# Nanobody substitutions against an actinomycete phosphopantetheine-binding protein

The target was a phosphopantetheine-binding protein from Actinomycetes.

Target sequence: MHEEVRAVLRTVPKLAGVVDTLPVDADLWAAGMDSLTSVHVMVRLEDHFDLQFSEDALTRDTFGSIQAIAAAVSAVVASREGVTR

Starting nanobody, numbered sequentially along the chain: EVQLAESGGGLVEPGGSLRLSCAASGRISSIDFMGWGRQAPGKQRELVATISKRMSITYVDSVKGRFTISRDNAKNTVYLQMNSLKPEDTAVYYCNALVTLYNGKERFSWGQGTQVTVSS

The two are predicted to dock like this:
Amino acid sequence: MHEEVRAVLRTVPKLAGVVDTLPVDADLWAAGMDSLTSVHVMVRLEDHFDLQFSEDALTRDTFGSIQAIAAAVSAVVASREGVTR
Amino acid sequence: EVQLAESGGGLVEPGGSLRLSCAASGRISSIDFMGWGRQAPGKQRELVATISKRMSITYVDSVKGRFTISRDNAKNTVYLQMNSLKPEDTAVYYCNALVTLYNGKERFSWGQGTQVTVSS
């Protein structure tokens, strides 16, 4: 999951220069994340994983690290599988 | 090339309402998200609200419950309904969009802005 998330972040220009060297727990906001970039990341994650984040899932903490993003994606995937599959 | 055309700004008393509109035009294959930012005098531009093509919505905390973003995909248009307006909402409001063009490339754009003034 972490490496899929890293691949998605690599497609976002603001983050593309740093994501390959960041530890999964590194602070993305210190590394160049901002409010607009987080929306760009959200759209790319939704397209890549074919999912939709709820408003409650879209917090600053969610976009705080590769690890946090991966946890949020996994939670949505698990919710779909537990409910509909 | 992407063009964004905003309208709907103006002067309103505290507690009043305004509705902003923004239409995107150009050689657009899809609109990945549209939204609104604002810049008050002496401050940096802040993101206010966004809506994605999958209808995922974000708001800045200060406008939650008062502002509603929506989009009309047939018209490539985003709307911002602003209710219960406060003097601190006074700013130039800018439409934004991230689009995918027919050649597959992405373009991000801001509009020219529309003034919203909340004053008695």
């Amino acid at each position: 999951m972490h490496e899929e998330v890293r691949a998605v972040l690599r497609t976002v220009p603001k983050l593309a220069g740093v994501v390959d060297t960041l530890p999964v727990d590194a602070d993305l906001w210190a590394a160049g994340m901002d409010s607009l970039t987080s929306v760009h990341v959200m759209v790319r994650l939704e397209d890549h994983f074919d999912l939709q984040f709820s408003e409650d899932a879209l917090t600053r903490d969610t976009f705080g690290s590769i690890q946090a993003i991966a946890a949020a994606v996994s939670a949505v995937v698990a919710s779909r599988e537990g409910v509909t599959r | 090339e992407v063009q964004l055309a905003e309208s709907g700004g103006g002067l309103v008393e505290p507690g009043g309402s305004l509705r902003l509109s923004c239409a995107a035009s150009g050689r657009i294959s899809s609109i990945d998200f549209m939204g609104w930012g604002r810049q008050a005098p002496g401050k940096q531009r802040e993101l206010v609200a966004t809506i994605s093509k999958r209808m995922s919505i974000t708001y800045v905390d200060s406008v939650k419950g008062r502002f509603t973003i929506s989009r009309d995909n047939a018209k490539n248009t985003v709307y911002l309904q602003m209710n219960s307006l406060k003097p601190e909402d006074t700013a130039v409001y800018y439409c934004n969009a991230l689009v995918t063009l027919y050649n597959g490339k992405e373009r991000f754009s801001w509009g020219q802005g529309t003034q919203v003034t909340v004053s008695s």

All structures and binding effects described here were predicted by computer, not measured in a laboratory.

## Round 1

The starting design served as the first parent, meaning the best design so far. It received T50Y and K53R in CDR2, where T50 had packed against target V39 and K53 had formed a salt bridge with target D47. The pair was predicted to destabilize the complex greatly and was discarded. No reliable binding pose emerged. Arginine preserved the charge, so crowding by tyrosine was a plausible but unconfirmed cause.

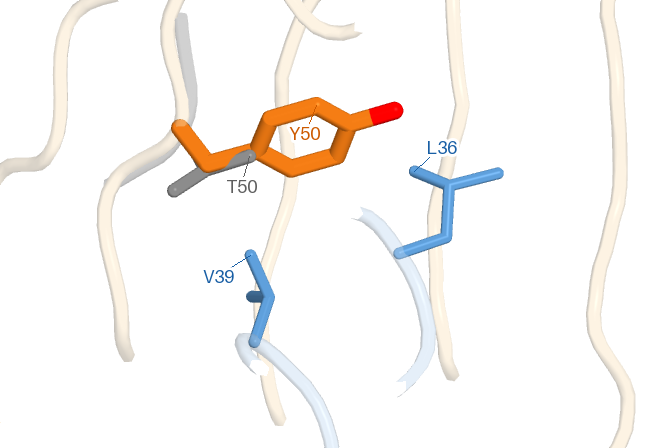
T50Y near target L36 and V39, with the old side chain in gray, the new one in orange and target residues in blue. The close-ups each come from a single predicted structure, whose polar contacts are dashed; some don't hold up in repeat predictions, and the text doesn't count them.

## Round 2

R54G and Y59F both altered CDR2. R54 had formed salt bridges with target D47 and D50, packed against E46 and made backbone hydrogen bonds with L51 and Q52, while Y59 had rested on target E55. By the model, the variant was far less likely to bind, and the parent was kept. Its placement was uncertain, perhaps because glycine left an acidic patch without its positive partner.

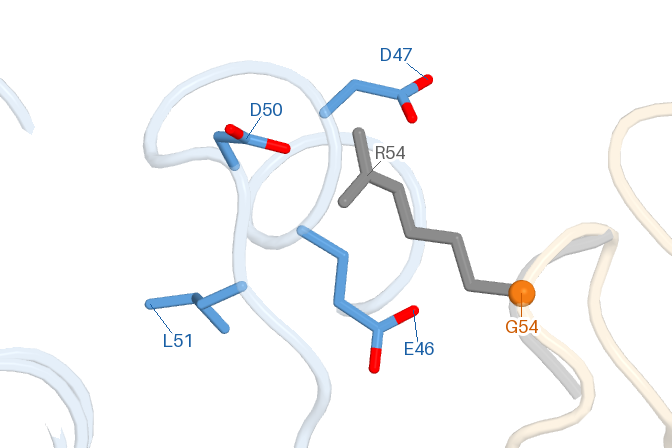
R54G overlaid on the parent's pose, with target E46, D47, D50 and L51.

## Round 3

L98V shortened a CDR3 side chain that had packed against target H40. A large predicted destabilization ruled it out. The model could not place the variant confidently. Valine, which is shorter and branches next to the backbone, may have been unable to reach the histidine.

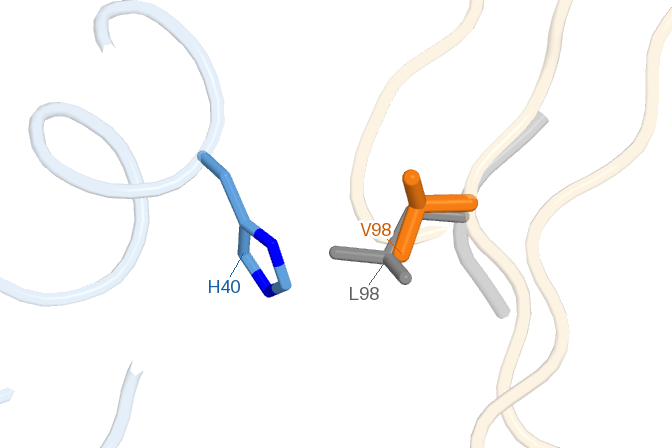
L98V beside target H40.

## Round 4

L98Q put a polar side chain at the same contact with target H40. The variant was about as likely to bind as the parent, by the model, and was not adopted. Q98 hydrogen-bonded to H40, while binder R54 lost its bond to the target's L51 backbone. Given the valine result, reach and shape seemed to matter more here than hydrophobicity.

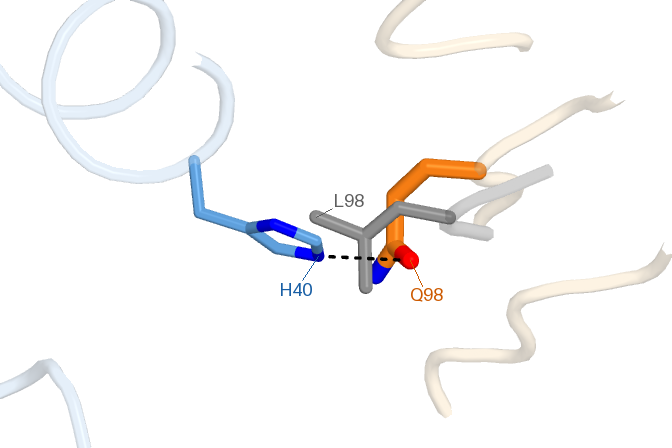
L98Q beside target H40.

## Round 5

R54G was paired with S56T in CDR2. R54 had bridged to target D47 and D50, and S56 had touched target M42 and hydrogen-bonded to E46 and the F53 backbone. The complex was predicted to be far less stable, so the parent stayed. No dependable pose was found. Sharing R54G with round 2 cast suspicion on the missing arginine, although it was never removed alone.

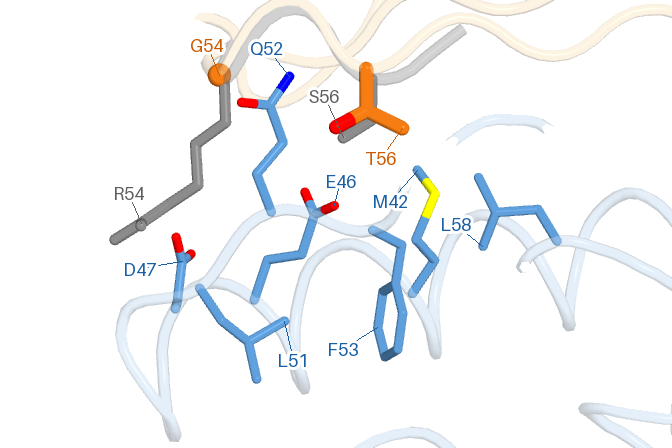
R54G and S56T overlaid on the parent's pose, with target M42, E46, D47 and F53.

## Round 6

S56T was next combined with T58W, also in CDR2. S56 had contacted target M42, E46 and F53, and T58 had packed against target L58. These substitutions were predicted to stabilize the complex, and the variant became the parent. T56 kept the hydrogen bond to E46 and packed against M42, E46 and F53, though the bond to the F53 backbone was absent. W58 still lay against L58. Added nonpolar surface probably helped, but neither substitution could be credited alone.

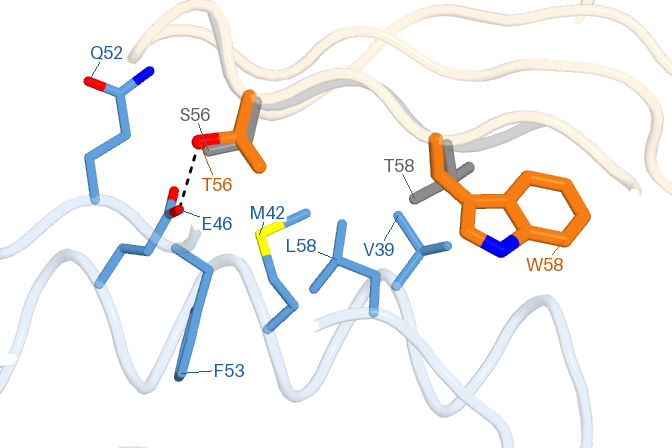
S56T and T58W among target V39, M42, E46, F53 and L58.

## Round 7

In CDR2, I57F replaced a residue that had only grazed target E55 and L58, and Y59N replaced the tyrosine resting on E55. The model rated binding much less likely, and both were dropped. The pose was unresolved, leaving open whether extra bulk at 57 or a shorter side chain at 59 was responsible.

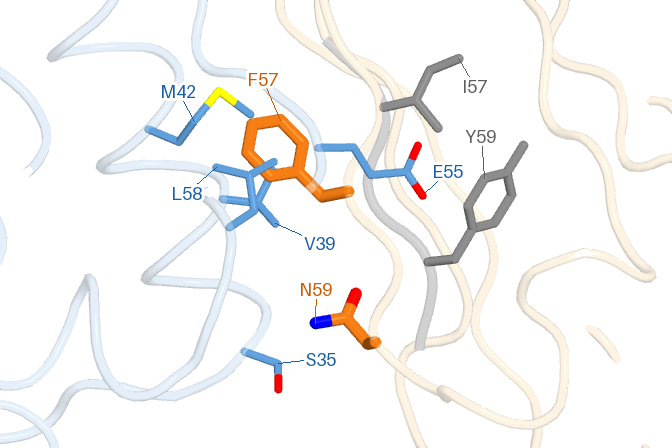
I57F and Y59N overlaid on the parent's pose, with target M42, E55 and L58.

## Round 8

M55L exchanged a CDR2 residue that had made only slight contact with target Q52. Predicted stability was essentially unchanged, and the parent was retained. Leucine was equally peripheral, which probably explained the tolerance, although binder R54 lost a hydrogen bond to the target's E46 backbone.

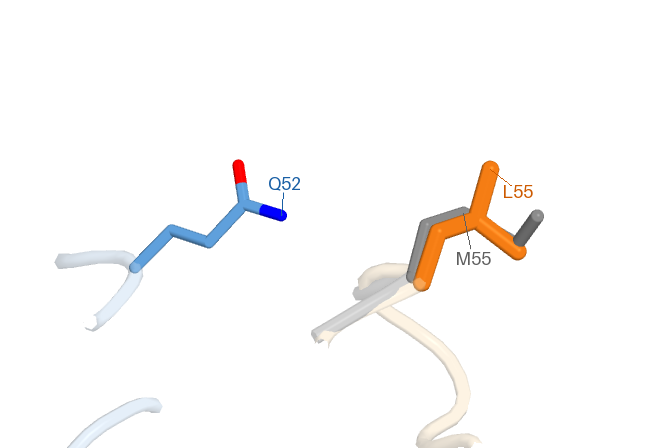
M55L beside target Q52.

## Round 9

S52T in CDR2 was tested with K105R in CDR3. S52 had lightly brushed target M42, V43 and E46, whereas K105 had no persistent target contact. Together they were predicted to destabilize the complex and were set aside. T52 packed against V43, R105 remained unengaged, and binder R54 lost its bond to the E46 backbone. The added methyl group may have crowded the loop.

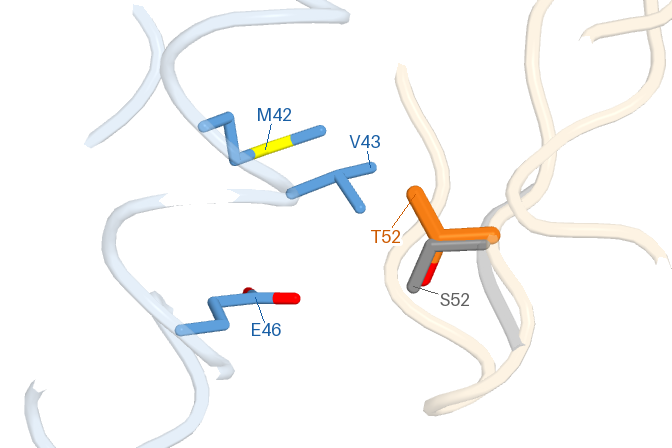
S52T near target M42, V43 and E46.

## Round 10

T56Q and L98I changed the residue hydrogen-bonded to target E46 and the one packed against target H40, respectively. This variant was much less likely to bind, by the model, and went no further. It had no well-defined pose. Glutamine may have been too long for the site beside target M42 and F53, and isoleucine shared valine's branching next to the backbone.

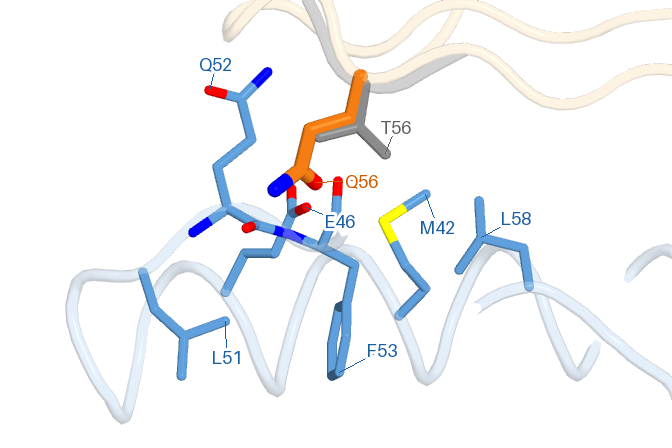
T56Q overlaid on the parent's pose, with target M42, E46 and F53.

## Round 11

R54Y and W58E replaced the arginine paired with target D47 and D50 and the tryptophan lying against target L58. The prediction was a large loss of stability, which left the parent in place. No convincing pose was obtained. Either change could have been costly, since one removed a complementary charge and the other brought a charge to a nonpolar contact.

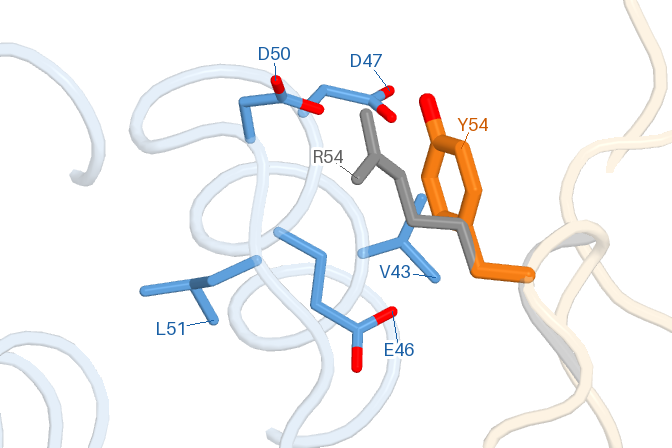
R54Y overlaid on the parent's pose, with target E46, D47 and D50.

## Round 12

K105R and E106P altered neighboring CDR3 positions. K105 had no lasting contact, while E106 had a hydrogen bond to target H40 and a salt bridge with target R44. By the model, the variant was more likely to bind, and it became the parent. R105 stayed unengaged, P106 only grazed R44, and binder D32 came near the like-charged target D47. These contacts did not explain the gain. A stiffer loop or a more positive net charge might have contributed.

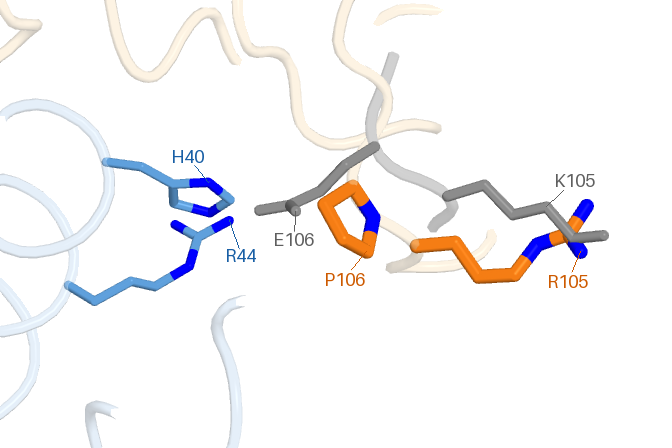
E106P and K105R, with target H40 and R44.

## Round 13

S52M lengthened the serine at the edge of target M42, V43 and E46. It was predicted to destabilize the complex severely and was rejected. M52 packed against M42 and V43, but binder T56 lost contact with M42 and binder W58 with target S35. As with threonine in round 9, a larger residue here appeared to disturb its neighbors.

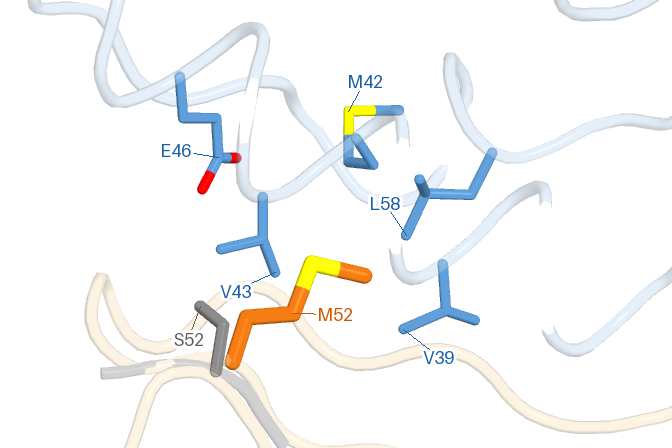
S52M among target V39, M42, V43 and E46.

## Round 14

T56H was combined with P106Q. T56 had packed against target M42 and E46 and hydrogen-bonded to E46 and Q52, and P106 had lightly touched target R44. Binding became far less likely in the model, so neither was kept. The variant could not be positioned reliably. Histidine may have overfilled the site at 56, though the loss of proline could also have mattered.

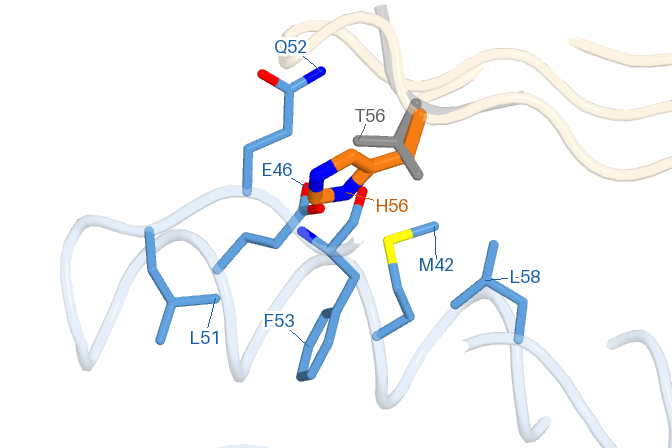
T56H overlaid on the parent's pose, with target M42, E46, Q52 and F53.

## Round 15

K53T replaced the lysine salt-bridged to target D47, and L98F replaced the leucine against target H40. The resulting complex was predicted to be much less stable than the parent, which remained. T53 made no persistent contact, F98 packed against H40, and binder T56 gained contact with target L58. The lost salt bridge was a likely cost, but strain from the larger ring could not be excluded.

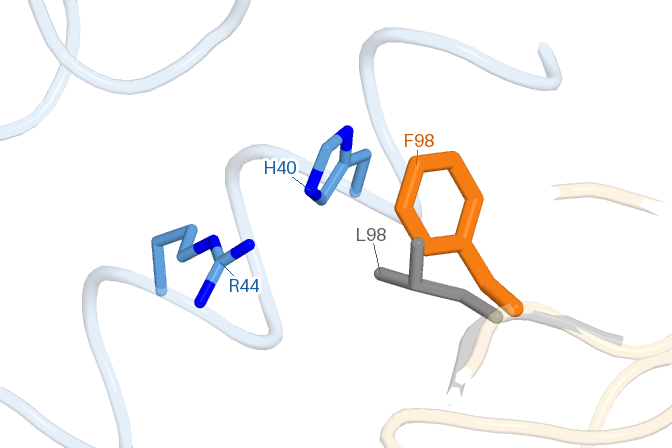
L98F near target H40 and R44.

## Round 16

Y59R replaced the CDR2 tyrosine that had packed against target E55. It was predicted to stabilize the complex greatly and was carried into a new parent. R59 formed a salt bridge with E55, while binder I57 gained packing against E55 and binder W58 against target V39. Matching the glutamate with a long, positive side chain apparently seated this whole segment more closely.

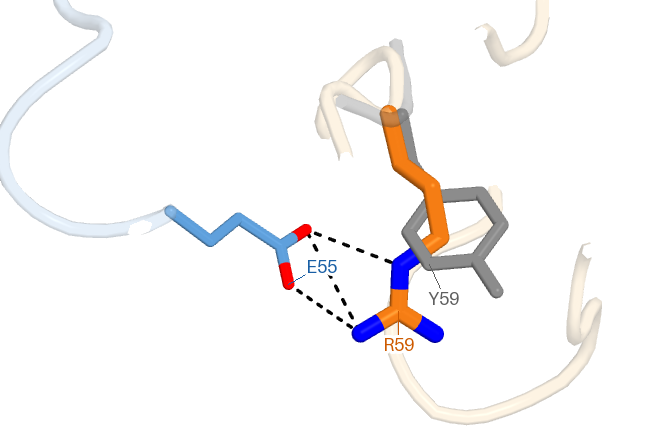
Y59R beside target E55.

## Round 17

T56K and I57R added positive charges to CDR2. T56 had contacted target M42, E46 and F53, and I57 had packed against target E55. The model judged this variant far less likely to bind, and it was discarded. No trustworthy pose remained. Nearby glutamates were evidently not enough, possibly because lysine, like glutamine and histidine, was too large for position 56.

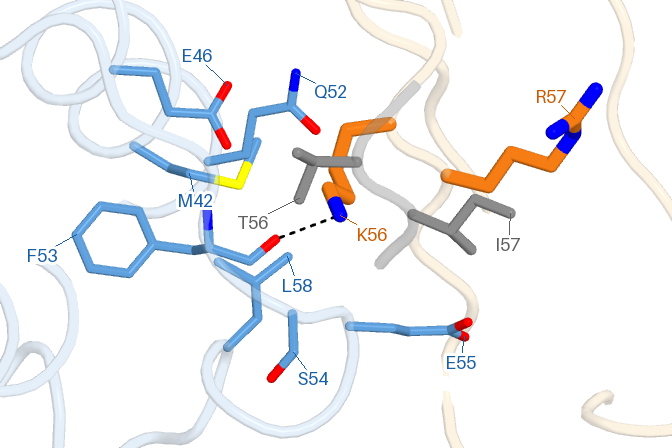
T56K and I57R overlaid on the parent's pose, with target M42, E46, F53 and E55.

## Round 18

D32F in CDR1 was paired with K53L. D32 had formed a salt bridge with target R44 while lying near the like-charged D47, and K53 had bridged to D47. The pair was predicted to destabilize the complex and was not retained. F32 packed against target V43, but L53 found no stable partner. Binder R54 also lost its bridge to D47, and binder T56 lost packing against E46 while gaining a bond to the F53 backbone. The new contacts probably could not offset the lost charge pairs.

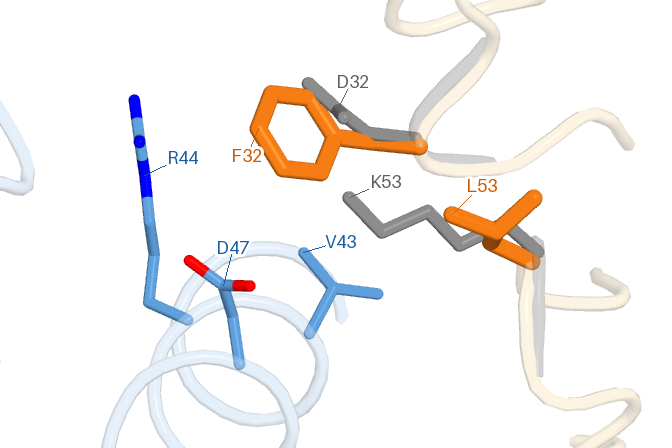
D32F and K53L, with target V43, R44 and D47.

## Final design and target preferences

The best design came from round 16 and carried S56T, T58W, Y59R, K105R and E106P. It had a confidently modelled interface and was predicted to be far more likely to bind than the starting nanobody.

Final sequence: EVQLAESGGGLVEPGGSLRLSCAASGRISSIDFMGWGRQAPGKQRELVATISKRMTIWRVDSVKGRFTISRDNAKNTVYLQMNSLKPEDTAVYYCNALVTLYNGRPRFSWGQGTQVTVSS

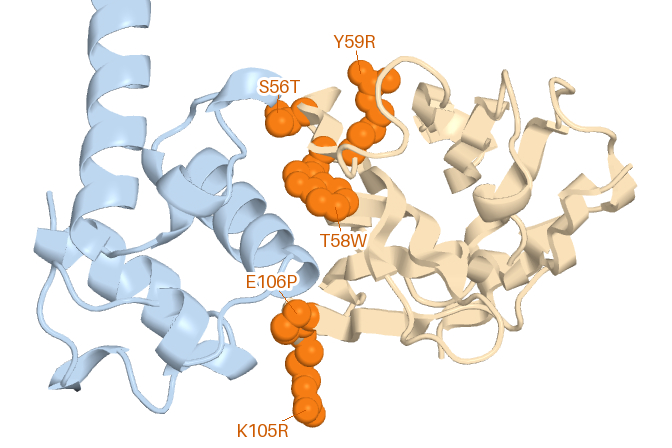
The final complex, with the target in pale blue, the binder in pale orange and side chains that differ from the start as orange spheres.

The predictions favored long, positive side chains facing the target's acidic residues: binder K53 at D47, R54 at D47 and D50, and R59 at E55. Y59R was the only substitution shown to help on its own. Binder D32 supplied the opposite pairing with target R44, whereas the bridge from E106 proved dispensable alongside K105R.

The target's largely nonpolar surface at L36, V39, V43 and L58 was covered by binder F33, L47, T50, W58 and F108. Position 56 suited a small hydroxyl-bearing residue able to bond to target E46, position 52 fared best as serine, and position 98 accepted leucine or glutamine against target H40.

The predictions argued against enlarging binder positions 52 or 56, placing valine at 98, or removing the positive charges at 53 and 54, although most of this evidence came from paired substitutions.